Variants of a minibinder against a DUF2591 domain-containing protein

Target, a DUF2591 domain-containing protein from Gammaproteobacteria: MIQNEKDFIDWIDRQLNEDLPTQIVAFNINIYESPFNIEIVGSSEFDPEDEDWTCSEDWVPESQVISVSNSIFGSSWEKAQDNILAMAKHYIQSSSKNTHTLKAAKAFAVGFVDGNLSYVQ

Starting design, an 88-residue minibinder: SREALLARLERLQEQLSVNIPKYKKFLRRIKMHEADIAEAEAAGNGAAEQARVEKNENGIVALKGDAVTFIERMESNIAQIKEVEAQL

Predicted complex (target, then binder):
């Protein structure tokens, strides 16, 4: 379970230890409500004009989904998405081992599956 | 072992639980494209409206292709659940 930002950073860095398919060009963190879970997936497509690229899940890590503490969720799904976005921004600015994978991608975004994307960079 | 089968079953069930909202996302994206087509057709029959319709139609075709791949993944997931359950 992710209980704080350190847990999030450790989790995402571990997920990126896998050998990614060479065609992966973009990453998305899917956020789920009830229960509050997240996952990171990779896509071989990216289009800045619409969010359809997140439907192309061409890399899915073996340990796909992790639960997140409700204290991080906050008072609304908008707040939960803002909190995940903030942690993702802090990850790519960190000294963690695999940050280069996300920095080199065409896109890295977060969002509730039923909602709009927020781009980390 | 029974412990290994139960652990695998739990992971497969968790994967299946996130697949439902993902499928609904495909349907939502298709409906958005269909609404854009209707809006473009209501605006007129000129070249700009026809180009907007064609772009949205291409998006729907691509989304349906992604949805087929996703349905196959869900079917494999369900089949694996049944296989594990039969061994318990």
């Amino acid at each position: 379970m992710i209980q704080n930002e350190k847990d999030f950073i450790d989790w995402i860095d571990r997920q990126l230890n896998e050998d990614l398919p060479t065609q992966i060009v973009a990453f998305n963190i899917n956020i789920y409500e009830s229960p509050f879970n997240i996952e990171i997936v990779g896509s071989s497509e990216f289009d800045p004009e619409d969010e359809d690229w997140t439907c192309s899940e061409d890399w899915v890590p073996e340990s796909q989904v992790i639960s997140v503490s409700n204290s991080i969720f906050g008072s609304s799904w908008e707040k939960a998405q803002d909190n995940i976005l903030a942690m993702a921004k802090h990850y790519i600015q960190s000294s963690s081992k695999n940050t280069h994978t996300l920095k080199a991608a065409k896109a890295f975004a977060v969002g509730f599956v039923d909602g709009n994307l927020s781009y980390v960079q | 072992s029974r412990e290994a089968l139960l652990a695998r079953l739990e992971r497969l069930q968790e994967q299946l639980s996130v697949n439902i909202p993902k499928y609904k996302k495909f349907l939502r994206r298709i409906k958005m494209h269909e609404a854009d087509i209707a809006e473009a057709e209501a605006a007129g029959n000129g070249a700009a409206e026809q180009a907007r319709v064609e772009k949205n139609e291409n998006g729907i075709v691509a989304l349906k292709g992604d949805a087929v791949t996703f349905i196959e993944r869900m079917e494999s997931n369900i089949a694996q659940i049944k296989e594990v359950e039969a061994q318990l």

The target site combines acidic residues, including E39, E51, D52 and E57, with packing surfaces at Y32, C55, V65 and V113. The binder's first helix supplies most contacts, supported by its second.

All structures and outcomes here come from computation, and none has been checked in the laboratory. Each round mutates the baseline, the best binder so far. Residues below are the binder's unless assigned to the target.

1. What happens with E to R at position 14, K to L at 55 and R to K at 73? Prediction: The calculation strongly disfavors them. In the baseline, E14 on helix 1 grazes target V65, while K55 and R73 on helix 2 form salt bridges with target E49 and E57. The variant has no reliable pose; disturbed charge pairing may contribute, but no mutation can be singled out.

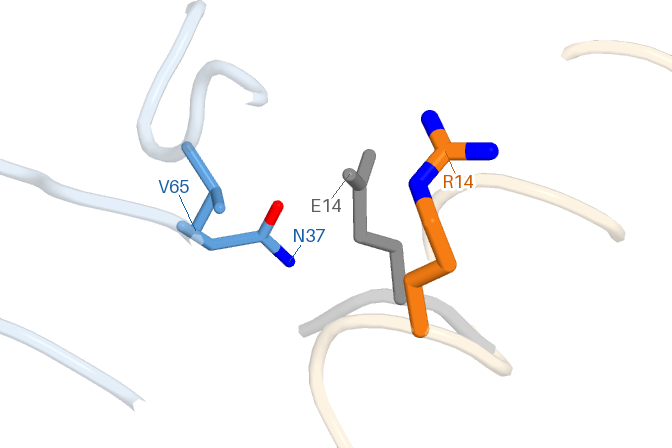
E to R at 14, overlaid on the baseline pose, with the old side chain gray, the new orange, and target N37 and V65 blue. Throughout, dashed lines are the polar contacts of just the one model drawn; the text follows the consensus of the predictions, so the two can differ.

2. How does K to N at position 22 fare? Prediction: It ranks far lower. K22, on helix 1, pairs with target E39 and E57. Asparagine, short and neutral, probably cannot serve both acids, and the variant's placement is uncertain.

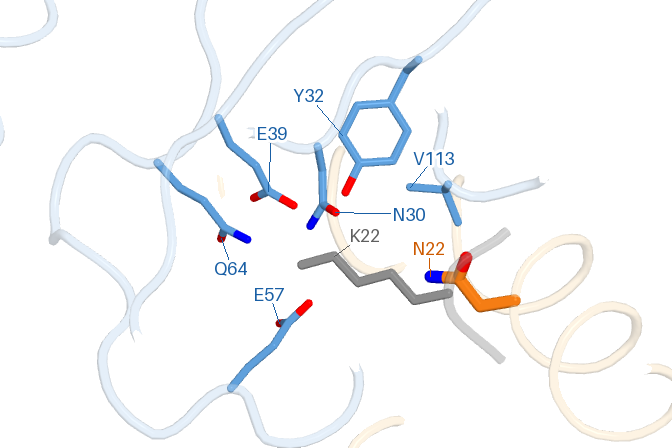
K to N at 22, overlaid on the baseline pose near target E39 and E57.

3. What about K to E at position 22? Prediction: This is predicted to impair binding severely. No dependable pose emerges. Glutamate puts negative charge where lysine meets target E39 and E57, so both replacements suggest a need for positive charge.

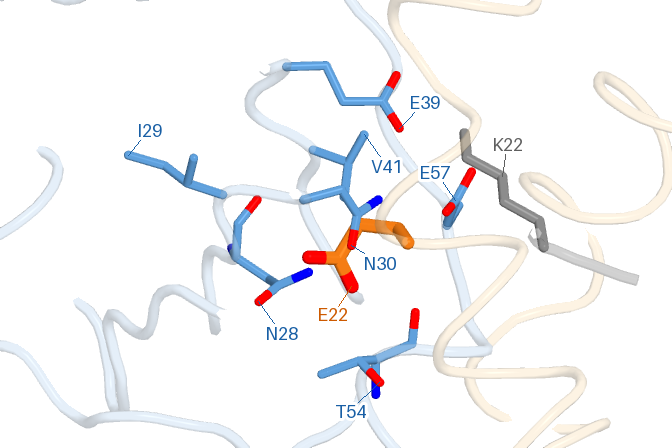
K to E at 22, overlaid on the baseline pose near target N30, E39 and E57.

4. What follows from K to E at position 25, F to M at 26 and K to F at 55? Prediction: The variant ranks lower. On helix 1, K25 hydrogen-bonds to target T54 and, like F26, rests against target C55. Replacing two lysines plausibly suits this acidic site poorly, though the new contacts cannot be established.

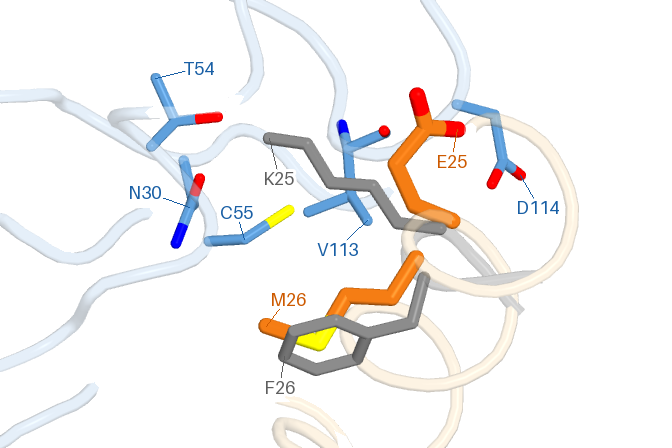
K to E at 25 and F to M at 26, overlaid on the baseline pose near target T54, C55 and V113.

5. What does R to G at position 29 do? Prediction: It is predicted to be highly deleterious. R29 lies against target E51 and forms a salt bridge with target D52. The variant has no trustworthy pose; glycine presumably leaves that patch uncovered and may loosen helix 1.

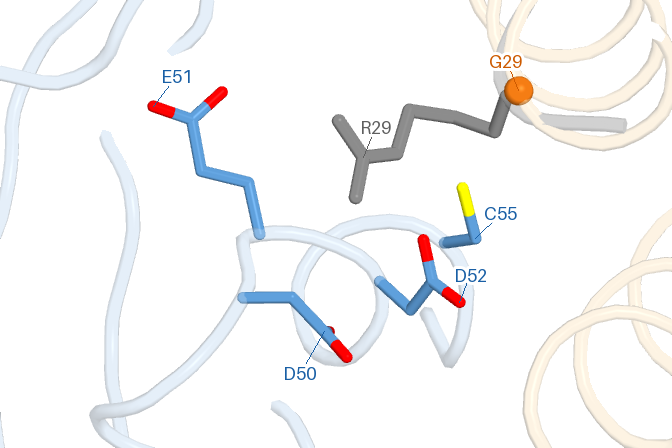
R to G at 29, overlaid on the baseline pose near target E51 and D52.

6. How does F to V at position 26 fare? Prediction: It is strongly favored by the calculation and enters the baseline. Valine keeps the contact with target C55. Elsewhere, F70 gains packing against target E57 and R73 a hydrogen bond to its backbone, while R28 loses packing against target D114. The smaller side chain may let helix 2 settle closer.

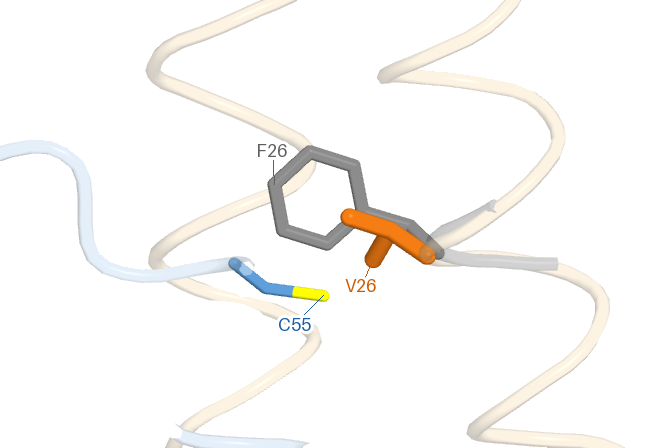
F to V at 26, beside target C55.

7. What about P to S at position 21? Prediction: It is predicted to be neutral, so the baseline stands. Either residue only brushes target Y32 and V113 from helix 1, which may explain the indifference, although R28 regains packing against target D114.

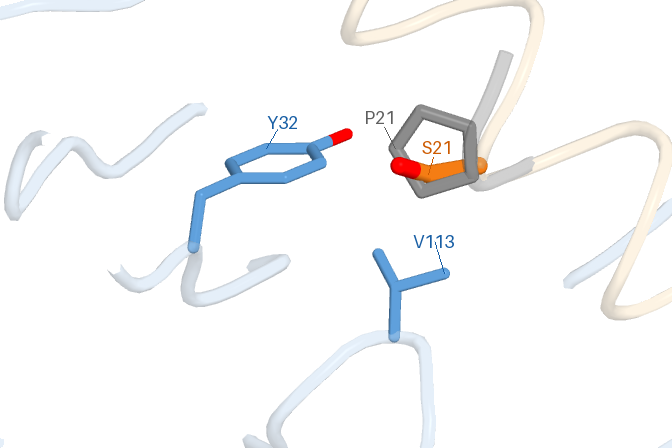
P to S at 21, with target Y32 and V113.

8. What comes of E to W at position 14, K to I at 25 and R to Y at 29? Prediction: The variant is predicted to bind much worse. It cannot be placed reliably. Losing K25's hydrogen bond to target T54, losing R29's salt bridge to target D52 and adding bulk beside target V65 could each contribute.

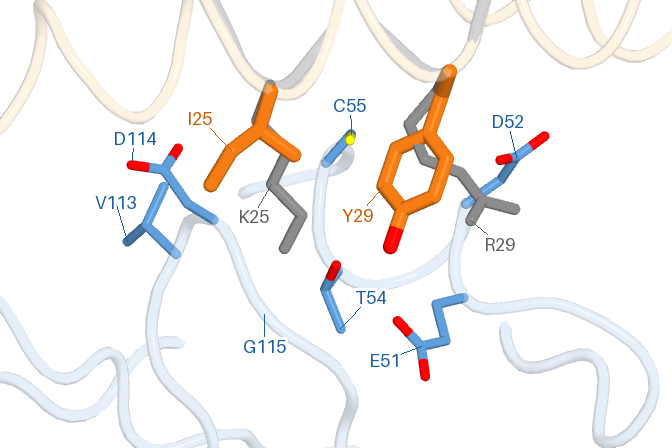
R to Y at 29 and K to I at 25, overlaid on the baseline pose near target D52, T54 and V113.

9. What does R to I at position 28 do? Prediction: It ranks about level and is not kept. R28, on helix 1, hydrogen-bonds to the backbone of target V113, whereas isoleucine makes no lasting contact. That bond appears dispensable.

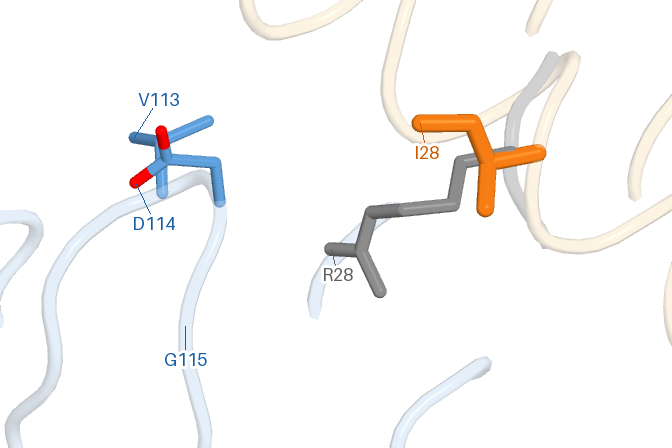
R to I at 28, with target V113, D114 and G115.

10. How does R to F at position 29 fare? Prediction: It ranks far below the baseline. The ring lies against target E51, D52 and C55 but gives up the salt bridge. Also lost are E14's packing with target V65, H33's with target D52, and R73's bond to the backbone of target E57. In this sequence, the new packing apparently cannot offset those losses.

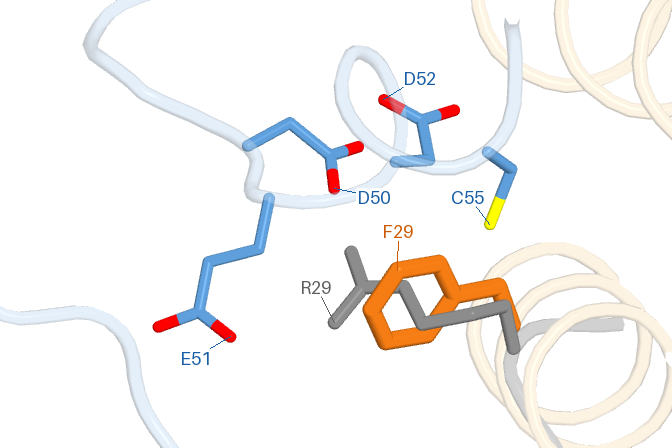
R to F at 29, with target E51, D52 and C55.

11. What happens with L to Y at position 63, D to P at 66 and F to V at 70? Prediction: The combination is heavily disfavored by the calculation. The original helix 2 residues sit against target D52, C55 and E57, while the variant finds no convincing pose. Proline may disrupt the helix, but its effect is not isolated.

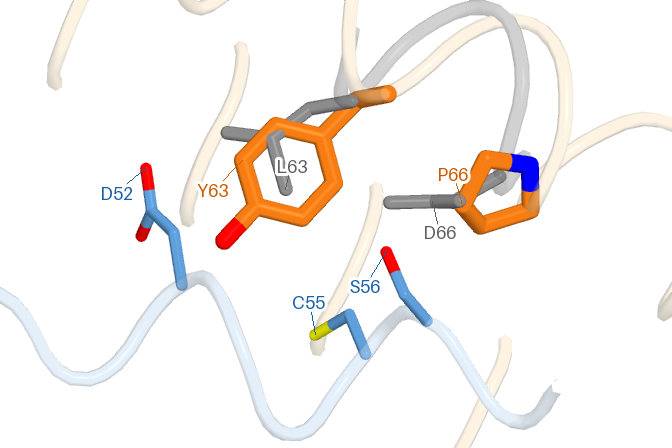
L to Y at 63 and D to P at 66, with target D52, C55 and S56.

12. What follows from E to I at position 14, Q to L at 15 and A to G at 67? Prediction: Together they are predicted to improve binding, and all are carried forward. On helix 1, L15 nestles against target Q64, which glutamine only skims. I14 touches target V65 more lightly than glutamate does, and position 67 on helix 2 makes no stable contact either way. Leucine's packing or the reduced negative charge may help.

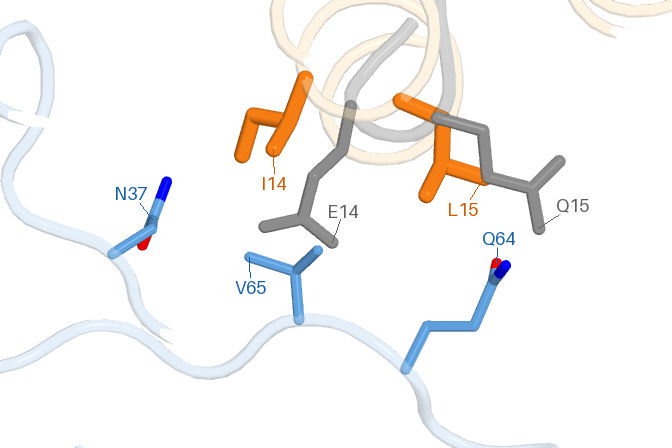
E to I at 14 and Q to L at 15, with target N37, Q64 and V65.

13. What about L to D at position 15, K to Q at 25 and L to V at 63? Prediction: The variant is predicted to bind worse. D15 leaves target Q64, and V63 keeps target C55 but loses target D52. Q25 trades lysine's salt bridge to target E51 and hydrogen bond to target T54 for a bond to the backbone of target V113. These losses seem to outweigh the gains, which include a bridge from R29 to target D50.

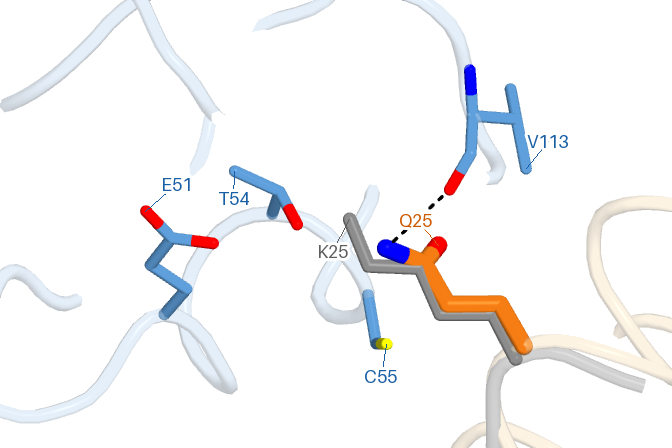
K to Q at 25, with target E51, T54, C55 and V113.

14. What comes of I to K at position 14, D to I at 66 and R to H at 73? Prediction: They rank far lower. No pose is dependable. Replacing D66 removes a like charge near target E45, but histidine, usually neutral, is unlikely to preserve R73's salt bridge with target E57. The individual effects remain unresolved.

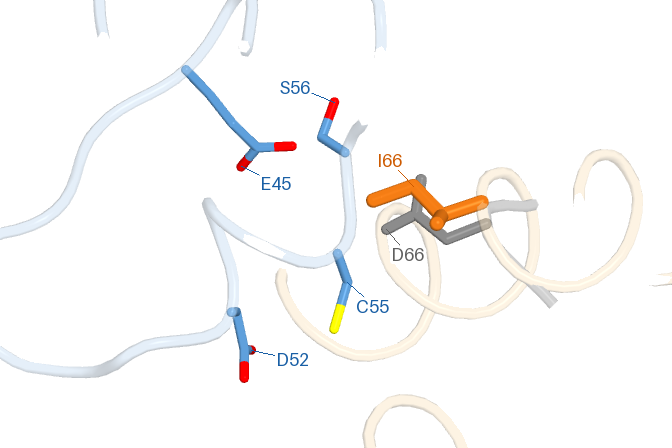
D to I at 66, overlaid on the baseline pose near target E45, C55 and S56.

15. What happens with R to Y at position 11, P to S at 21 and R to F at 29? Prediction: The variant ranks higher and becomes the baseline. R11, on helix 1, has no persistent contact, whereas Y11 hydrogen-bonds to the backbone of target Q64 and leans on target V65. I14 now meets target P35, and L15 target V65. S21 stays peripheral, and F29 again covers target E51, D52 and C55. Since serine alone is neutral and phenylalanine alone strongly disfavored, Y11 is a plausible contributor, but those rounds use a different baseline.

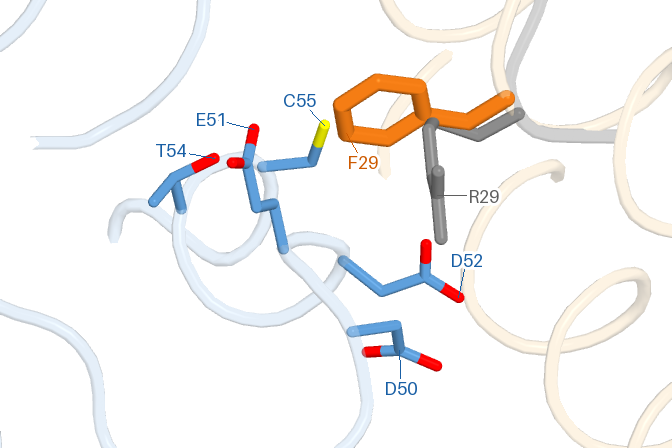
R to F at 29, with target E51, D52, T54 and C55.

16. What follows from V to L at position 18, F to N at 29 and G to A at 59? Prediction: The set is predicted to be deleterious. On helix 1, L18 keeps target Y32 and adds target V65, while I14 loses target P35. Position 59, on helix 2, still only grazes target D52. N29 exchanges broad packing for a hydrogen bond to target D52, possibly a poor trade.

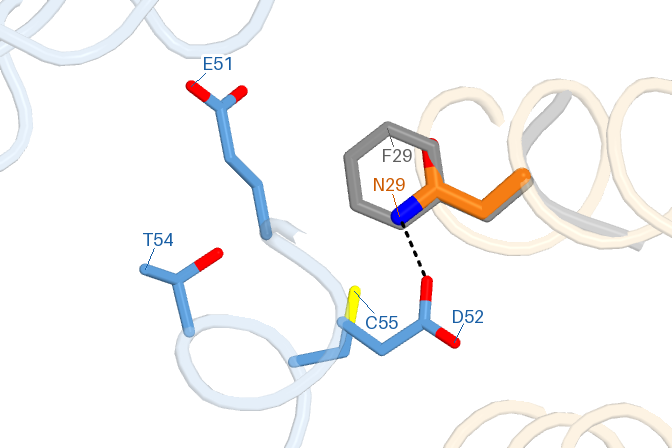
F to N at 29, with target E51, D52, T54 and C55.

The best design overall comes from round 15. It carries Y11, I14, L15, S21, V26, F29 and G67, has a confidently modelled interface, and ranks far above the start.

Final design: SREALLARLEYLQILLSVNISKYKKVLRFIKMHEADIAEAEAAGNGAAEQARVEKNENGIVALKGDGVTFIERMESNIAQIKEVEAQL

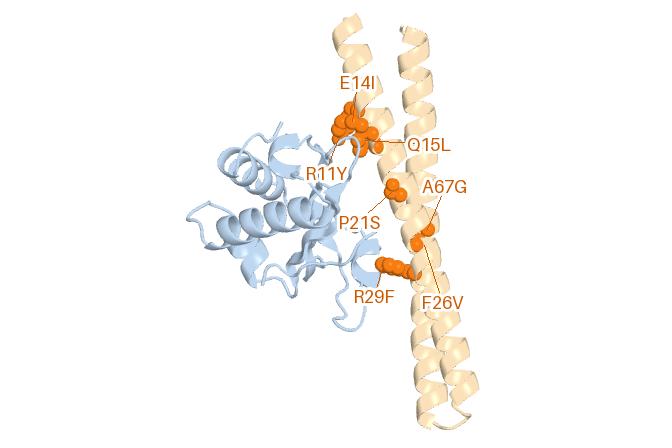
The final complex, with the target pale blue, the binder pale orange and side chains that differ from the start as orange spheres.

What does this target want from a binder? The predictions favor positive charge facing target E39 and E57, most clearly K22 and probably R73. Around target C55, they prefer compact valine to phenylalanine at 26, alongside K25, L63 and F70, whose roles are probed only in combinations. Near target P35, Q64 and V65, they favor the aromatic and aliphatic group of Y11, I14 and L15.

Position 29 appears to need a large side chain over target E51 and D52: arginine serves, and phenylalanine is favored only with accompanying changes. Positions 21 and 28 tolerate the replacements tried. The predictions argue against neutralizing or reversing the charge at 22, against glycine at 29 and, less directly, against new acids at 15 or 25 and proline within helix 2.